# Minibinder design against the Treponema ribonuclease P protein

The target is the protein component of ribonuclease P from Treponema.

Target sequence: MSNFTFSGEERLRDRSCIKAVFQKGLKLSLNGVSLLILPNGLEYNRFLCTFRRGFGSAVMRNRSRRISKEAYRHIKHRLKTGNDIILLVFSEKDSYSLRLEQLTALFLKAKMYNDEAL

Starting binder sequence: MSFRELLEEILEAAKNKDFERVSRAYKEAAKLVDKVAKEEIEKDLELGNEIMDALENLPDTGDEDEEEDIIAAMNQIGLIQDGLKELRARLQ

The predicted pose of the binder on its target:
Amino acid sequence: MSNFTFSGEERLRDRSCIKAVFQKGLKLSLNGVSLLILPNGLEYNRFLCTFRRGFGSAVMRNRSRRISKEAYRHIKHRLKTGNDIILLVFSEKDSYSLRLEQLTALFLKAKMYNDEAL
Amino acid sequence: MSFRELLEEILEAAKNKDFERVSRAYKEAAKLVDKVAKEEIEKDLELGNEIMDALENLPDTGDEDEEEDIIAAMNQIGLIQDGLKELRARLQ
């Protein structure tokens, strides 16, 4: 079984939940991205990668989304559970290594790592 | 006396060159400025909530570009509400 699977339940899709994250979530920023986090009362995290209006082409958005999901998959087993997570991408300058660095730093700042993973 | 009524009192007193009345009404009005500002911010936050509800309840047509636009709009309203909450906090 691939440990890189991103199940449908781990995708944040529900508009009411997305609304709640934008209205109540902890917001943290780093060059070119913002991370929003809100407790969800579940036993797992949900993740959404989204963009500011007017971000790039559809091709650029799809690539950035893939890079972001892959970087999140690499990190997710080290995270505390029970949060809805939105990554908002501003910068079109994308790479997997950059995104991994951004997410790693933002999750540390948000105190989202399990004590054992630290 | 409401904040608006105090300003109207000041206007009337000024027209009559009653500067003692101007000063007294000014002192009372000045005490209410933060309260009036807080009340306007709460109204704007409430309207922001109504906008969020409207975005949530838009028909789901299956169009992914439209869905991205809805989510982007929710982000924009959230940013406005964050700014309003920051202003509200500074008035306390």
């Amino acid at each position: 079984m691939s440990n890189f699977t991103f199940s449908g339940e781990e995708r944040l899709r529900d508009r009411s939940c997305i609304k709640a994250v934008f209205q109540k979530g902890l917001k943290l920023s780093l060059n070119g991205v913002s991370l929003l986090i809100l407790p969800n009362g579940l036993e797992y995290n949900r993740f959404l990668c989204t963009f500011r209006r007017g971000f790039g082409s559809a091709v650029m958005r799809n690539r950035s989304r893939r890079i972001s999901k892959e970087a999140y998959r690499h990190i997710k087993h080290r995270l505390k559970t029970g949060n809805d997570i939105i990554l908002l991408v501003f910068s079109e300058k994308d790479s997997y290594s950059l995104r991994l660095e951004q997410l790693t730093a933002l999750f540390l700042k948000a105190k989202m790592y399990n004590d054992e993973a630290l | 006396m409401s904040f608006r009524e105090l300003l109207e009192e000041i206007l009337e007193a000024a027209k009559n060159k009653d500067f003692e009345r101007v000063s007294r009404a000014y002192k009372e009005a000045a005490k209410l400025v933060d309260k009036v500002a807080k009340e306007e911010i709460e109204k704007d936050l409430e309207l922001g909530n109504e906008i969020m509800d409207a975005l949530e309840n838009l028909p789901d047509t299956g169009d992914e570009d439209e869905e991205e636009d809805i989510i982007a709009a929710m982000n924009q309203i959230g940013l406005i509400q964050d700014g309003l909450k920051e202003l509200r906090a500074r008035l306390q």

All structures here are computed, and every verdict on binding is a prediction from a modelled interface, not a measurement.

## The hydrophobic patch and its arginine border

Trial 1 makes A72M and N75Y in binder helix 4, and the calculation rates the variant level with the starting design. Ala72 lies against target Arg53, whereas Met72 reaches Arg52 and Leu88. Tyr75 keeps the asparagine's contact with target Phe22 and adds Leu88 and Phe90, while binder Ile71 loses target Thr50. The wider hydrophobic coverage brings no net gain, so the starting design remains the parent sequence.

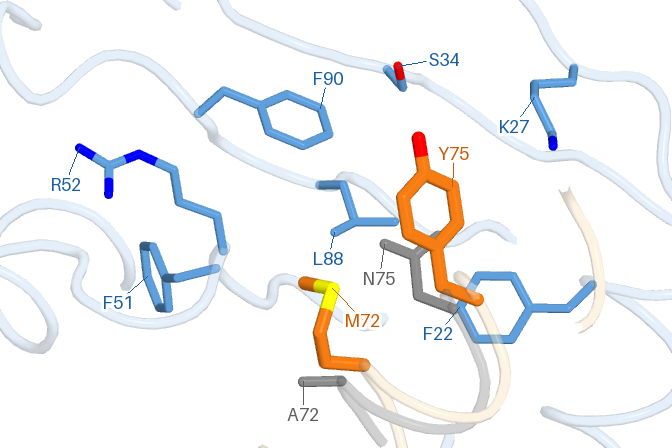
A72M and N75Y near target Phe22, Arg52, Leu88 and Phe90, with old side chains gray, new ones orange and target residues blue. Each close-up shows one of several predicted models, with close polar atoms joined by dashes; a bond that most other predictions lack is treated as absent in the text.

Trial 2 combines E68D and I71V, which underperform badly in silico and are dropped. In the parent sequence, Glu68 forms salt bridges with target Arg61 and Arg65, and Ile71 nestles among target Ile18, Phe22, Leu48 and Thr50. Each mutation removes just one carbon, yet the variant cannot be placed reliably. Valine may underfill the hydrophobic patch, though its effect is not isolated.

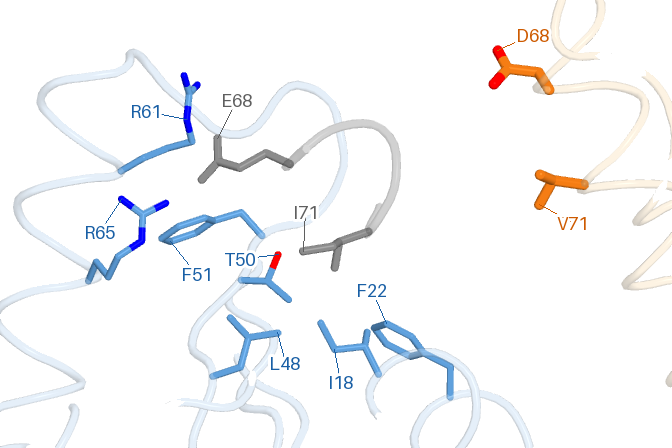
E68D and I71V overlaid on the parent pose, with target Ile18, Phe22, Arg61 and Arg65.

Trial 3, I71Q with Q81R, is disfavored by the calculation and set aside. A polar amide replaces the isoleucine facing the hydrophobic patch, and farther along helix 4 an arginine replaces the glutamine that hydrogen-bonds to target Gln23. The resulting pose is uncertain, but burying an amide among nonpolar side chains is a plausible cost.

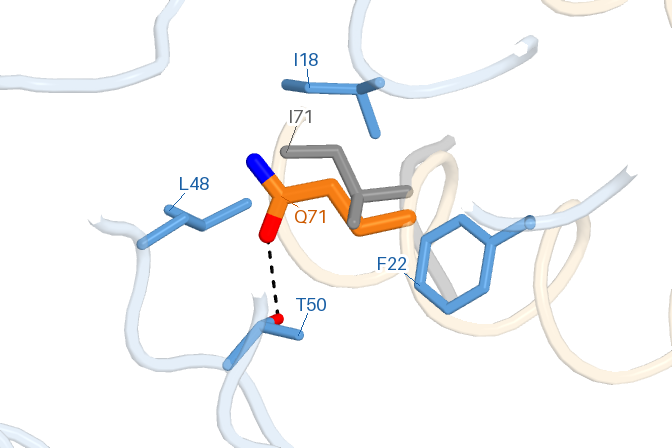
I71Q among target Ile18, Phe22, Leu48 and Thr50.

Trial 4 introduces E68R and Q81E, making a design far less likely to bind, by the model. No dependable complex emerges. Reversing the charge at binder position 68 would set an arginine against target Arg61 and Arg65, probably turning attraction into repulsion, and Glu81 may disturb the link to target Gln23. Neither mutation is kept.

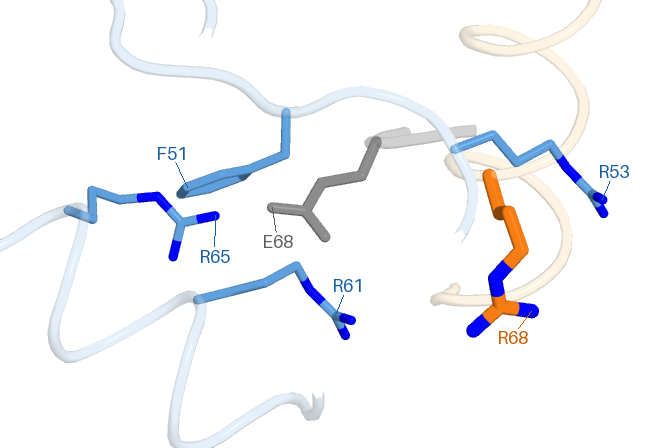
E68R overlaid on the parent pose, with target Arg53, Arg61 and Arg65.

## The binder loop beside target Arg15

In trial 5, P59I and D60E, the modelled interface deteriorates sharply, and the pair is discarded. Binder Pro59 and Asp60 sit in the loop between helices 3 and 4 and only graze target Arg15, so direct contacts do not explain the loss. The variant has no trustworthy pose. Proline restricts the backbone, and it may help the loop position the neighboring helices.

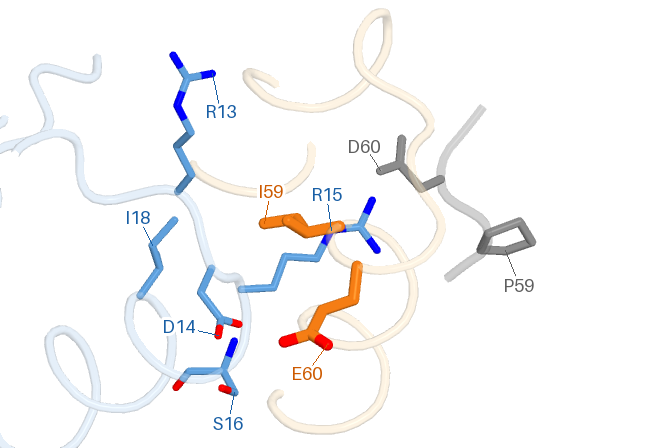
P59I and D60E superimposed on the parent pose, near target Arg13, Asp14 and Arg15.

Trial 6 pairs L55D with L58S and is strongly disfavored, leaving the parent sequence unchanged. Binder Leu55, in helix 3, has only marginal contact with target Arg15, while Leu58 in the loop hydrogen-bonds to it through the backbone. Serine could in principle keep that bond, but the model settles on no clear arrangement. Losing both leucines may loosen the binder's own hydrophobic packing.

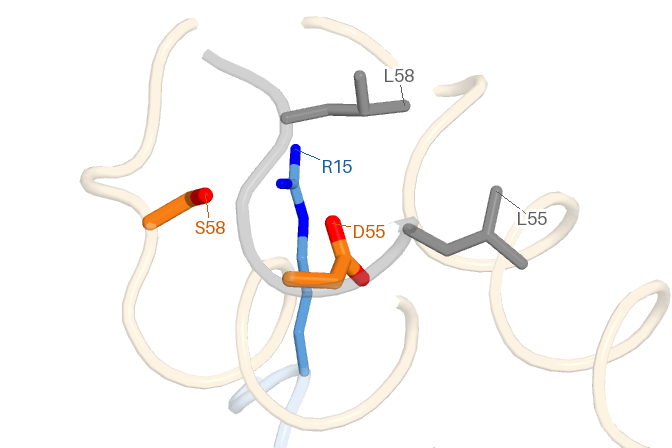
L55D and L58S overlaid on the parent pose, beside target Arg15.

With P59Q and I70E, trial 7 underperforms by a wide margin in silico and is not retained. Binder Pro59 and Ile70, the latter in helix 4, only brush target Arg15, and the variant's placement is unresolved. An acid near an arginine might look attractive, but any benefit could be outweighed by losing the loop proline or the isoleucine's nonpolar bulk.

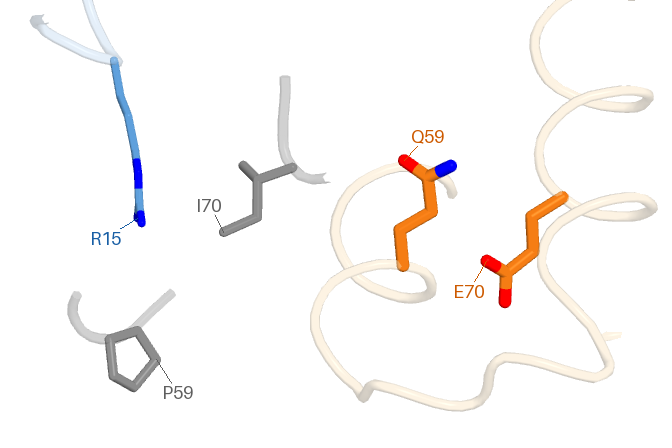
P59Q and I70E superimposed on the parent pose, beside target Arg15.

## The polar rim and the surface around target Phe22

Trial 8 makes E56N and N75I, and the modelled interface deteriorates. In helix 3, Asn56 keeps the glutamate's contacts with target Arg15 and hydrogen-bonds to Ser16, but gives up the salt bridge to Lys19. Ile75 extends its position's reach from target Phe22 to Thr50 and Leu88. Nearby packing shifts: binder Ile70 and Ile71 gain target Arg15 and binder Leu79 gains Phe90, while Ile71 loses Phe22 and Leu48 and binder Met52 loses Gln23. The lost charge pair or the altered seating of Ile71 could be responsible, and both mutations are dropped.

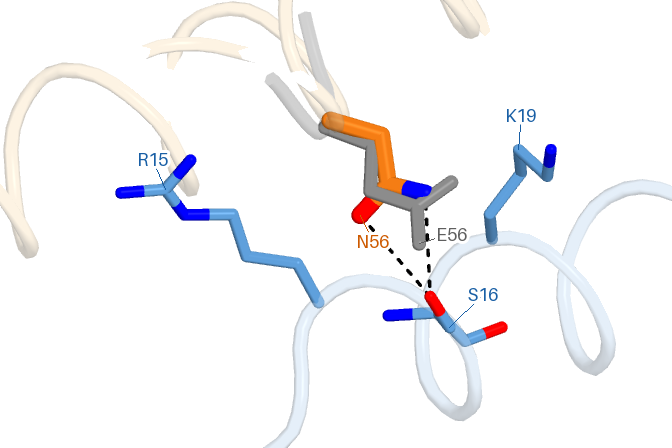
E56N with target Arg15, Ser16 and Lys19.

Trial 9, E56Q with E67S, is less likely to bind, by the model, and is rejected. Binder Glu56 ordinarily pairs with target Lys19, and Glu67 in helix 4 with target Arg15. The new contacts cannot be read reliably, but both replacements are neutral, which suggests that hydrogen-bonding groups are a poor substitute for acids along this basic rim.

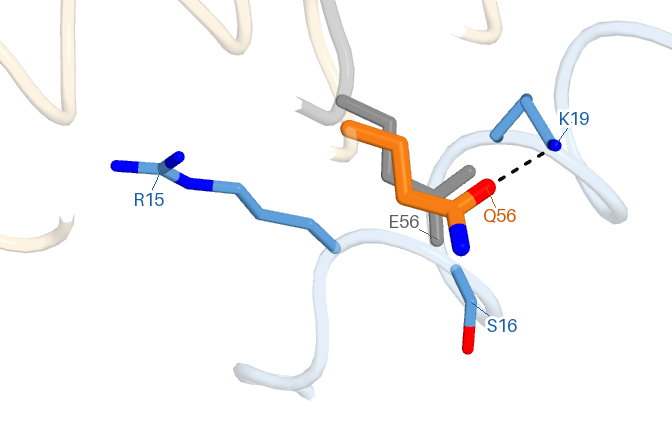
E56Q beside target Arg15, Ser16 and Lys19.

Trial 10 tests D65S and K85A, which the calculation heavily disfavors. At opposite ends of binder helix 4, Asp65 forms a salt bridge with target Arg61 and Lys85 hydrogen-bonds to the backbone of target Gln23. The shorter side chains may release both ends at once, though there is no reliable pose to confirm it. The parent sequence stands.

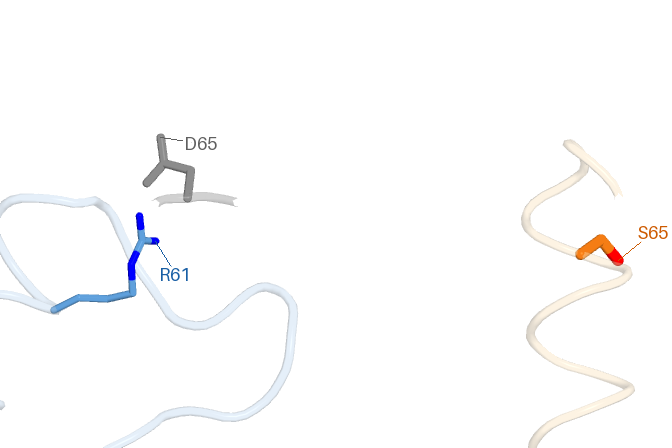
D65S overlaid on the parent pose, near target Arg61.

Trial 11 brings in E56L and N57Y, underperforms severely in silico and is abandoned. Leucine cannot reproduce the salt bridge from binder Glu56 to target Lys19, and tyrosine adds bulk where Asn57 scarcely meets target Arg15. The binding geometry is unclear, but the result fits the other losses seen when position 56 gives up its charge.

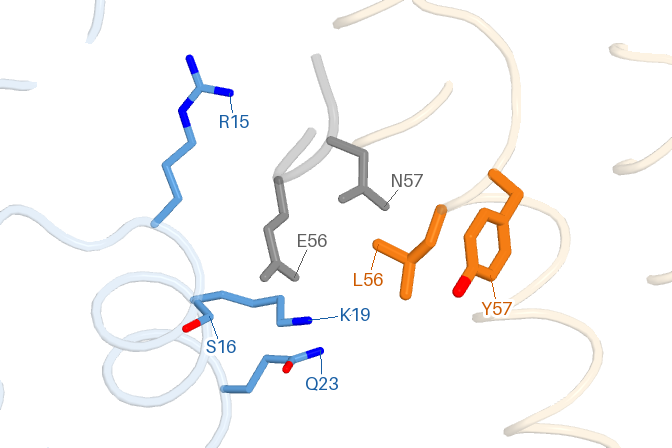
E56L and N57Y superimposed on the parent pose, with target Arg15, Ser16, Lys19 and Gln23.

Trial 12 combines D53W and G78E, and the model finds the variant much less likely to bind. Tryptophan removes the salt bridge from binder Asp53, in helix 3, to target Lys19. Glutamate puts a long, charged side chain where Gly78 of helix 4 skims target Phe22 and Lys27. With no credible pose, lost attraction and crowding both remain possible causes. Neither mutation goes forward.

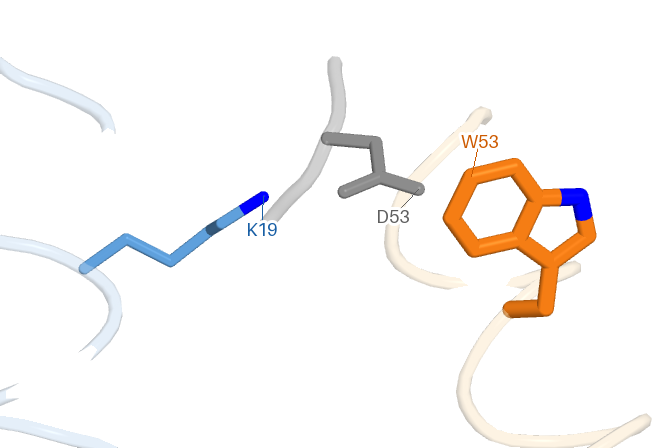
D53W overlaid on the parent pose, beside target Lys19.

Trial 13, N75Y with G78S, outperforms the parent sequence in silico. Where Asn75 meets only target Phe22, the tyrosine ring also covers Leu88 and Phe90. Ser78 rests against Phe22, which glycine hardly reaches, and binder Ile70 now packs against target Arg15. An aromatic ring with a small neighbor appears to suit this nonpolar surface. Because N75Y brings no gain alongside A72M in trial 1, the credit stays with the pair, and both mutations enter the parent sequence.

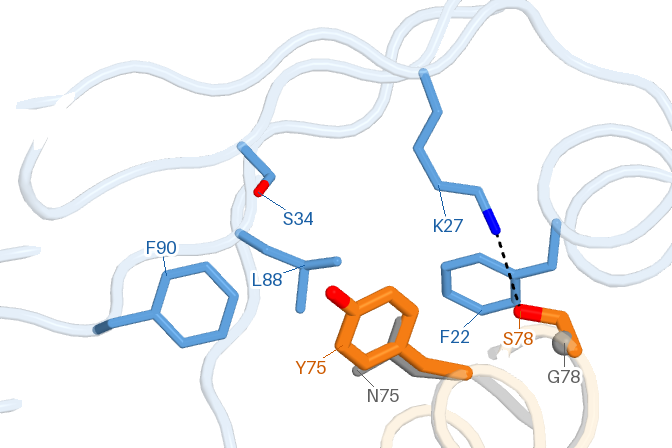
N75Y and G78S with target Phe22, Lys27, Leu88 and Phe90.

## The salt bridges of helices 3 and 4

Trial 14 applies D53E and E67D to the updated parent sequence and is disfavored by the calculation. Binder Asp67 preserves the salt bridge to target Arg15, but Glu53 loses the aspartate's bridge to target Lys19 and finds no stable partner. Net charge is unchanged, so side-chain length probably matters here. The pair is not kept.

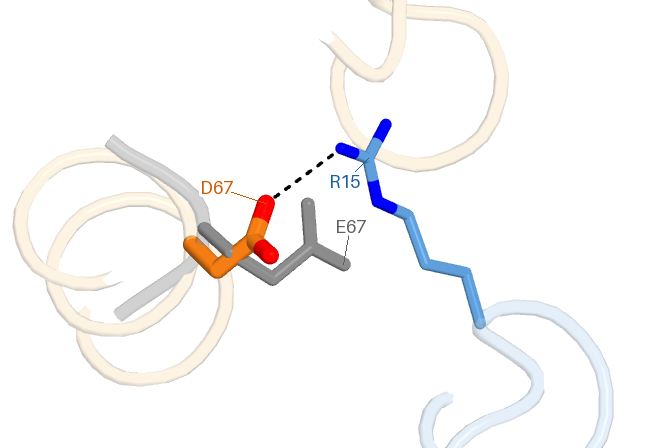
E67D beside target Arg15.

In trial 15, E56Y and D82E, the modelled interface deteriorates greatly, and the variant is discarded. Tyrosine removes the binder acid that pairs with target Lys19, while D82E lengthens the helix 4 acid that pairs with target Lys27. The complex is too uncertain to show new contacts. A need for glutamate at position 56 again fits, although D82E may contribute.

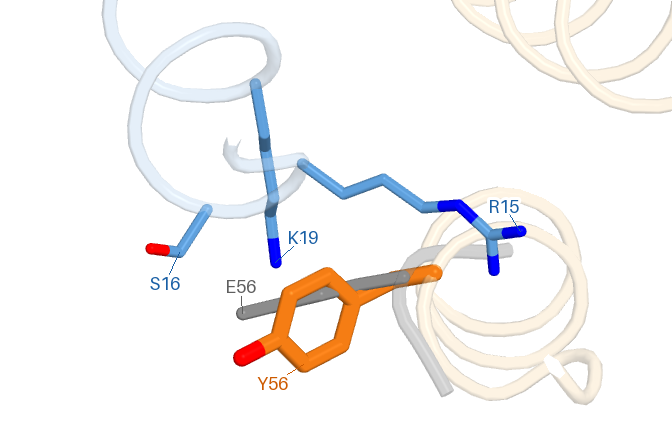
E56Y with target Arg15, Ser16 and Lys19.

Trial 16 joins L55R to E68D and is far less likely to bind, by the model. In the parent sequence, Leu55 makes a backbone hydrogen bond to target Arg15, and Glu68 bridges target Arg61 and Arg65. The variant has no well-defined pose. Arginine at position 55 could repel Arg15 or disrupt the binder's own packing, as suspected in trial 6. The parent sequence is retained.

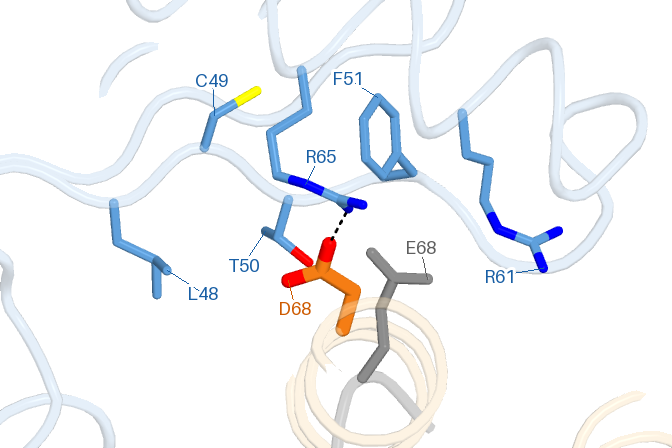
E68D near target Leu48, Thr50, Arg61 and Arg65.

Trial 17 makes N57D and D65E and performs about as well as the parent sequence in silico. Binder position 57 stays at the fringe of target Arg15. Glu65 forms a salt bridge with target Arg61, which Asp65 does not hold steadily in this parent sequence. That bridge brings no evident gain, perhaps because water competes for these charges, and neither mutation is adopted.

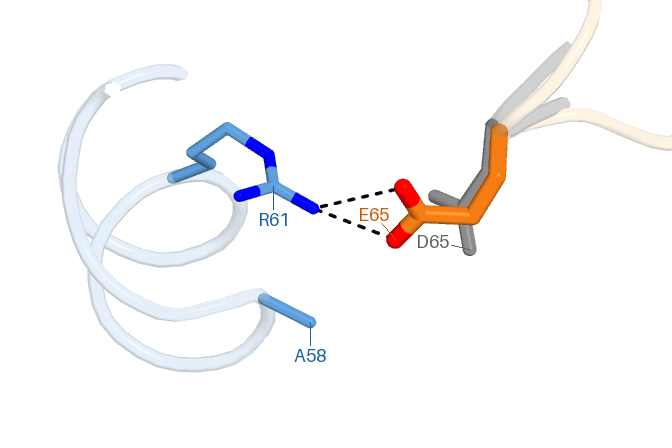
D65E with target Ala58 and Arg61.

Trial 18, E50R with E68D, is strongly favored by the calculation, and both mutations are carried forward. Binder Asp68 keeps the glutamate's salt bridges to target Arg61 and Arg65, while position 50 in helix 3 has no lasting target contact before or after. Elsewhere, binder Glu20 in helix 2 gains a salt bridge to target Arg53, and binder Met74 loses contact with target Lys19. Contacts at the mutated positions do not explain so large a gain, which may reflect a shift in how the helices sit. E68D also appears in the heavy losses of trials 2 and 16, so the accompanying mutation seems to matter greatly.

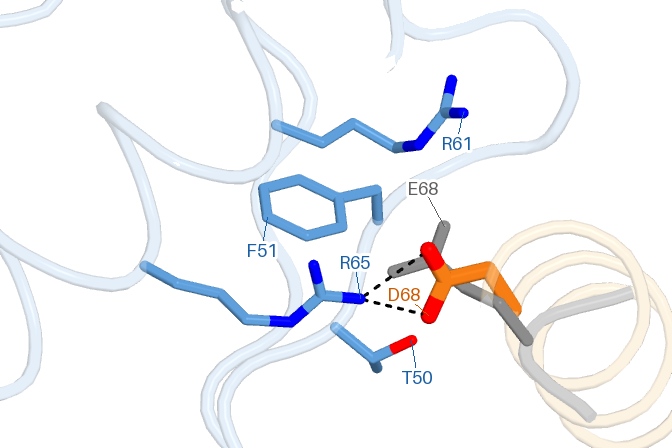
E68D with target Thr50, Phe51, Arg61 and Arg65.

## The interface as a whole

The best design comes from trial 18 and carries E50R, E68D, N75Y and G78S. It far outperforms the starting design in silico, and its interface is predicted with confidence.

Final binder sequence: MSFRELLEEILEAAKNKDFERVSRAYKEAAKLVDKVAKEEIEKDLELGNRIMDALENLPDTGDEDEEDDIIAAMYQISLIQDGLKELRARLQ

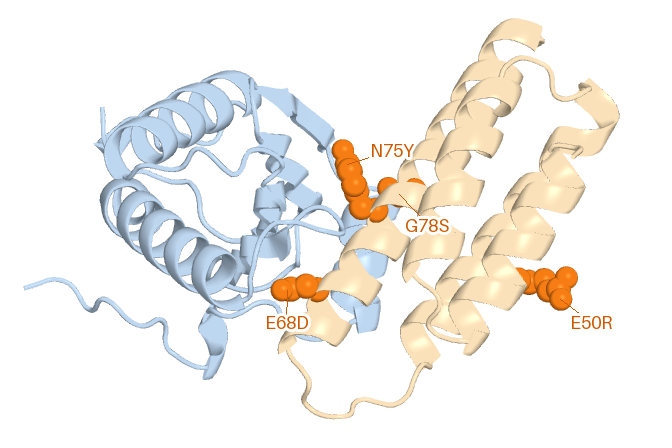
The whole final complex, with the target pale blue, the binder pale orange and the side chains changed by E50R, E68D, N75Y and G78S as orange spheres.

The predictions favor a hydrophobic center bordered by acids, although every trial changes two residues, so preferences at single positions are inferences. At the center, binder Ile71 supplies a branched nonpolar side chain for target Ile18, Phe22 and Thr50, and binder Met74 lies against Arg15 and Phe22. An aromatic Tyr75 covers target Phe22, Leu88 and Phe90, accompanied by a small Ser78 that touches Phe22 and hydrogen-bonds to Lys27.

Around this center, the favored binder answers the target's positive charges: Asp53 and Glu56 pair with target Lys19, Glu67 with Arg15, Asp65 with Arg61, Asp68 with Arg61 and Arg65, Glu20 with Arg53, and Asp82 with Lys27. Binder Asn49 and Gln81 add hydrogen bonds to target Gln23. Either acid can make the salt bridges at position 68, but aspartate is favored only in the variant that also has Arg50.

The calculations disfavor variants that neutralize or reverse the interface acids, most consistently those replacing Glu56. They also argue against a smaller or polar residue at binder position 71, larger residues at 53, and glutamate at 78. Finally, they favor leaving binder Leu55, Leu58, Pro59 and Ile70 in place, since these residues touch little of the target but may support the shape of the binding face.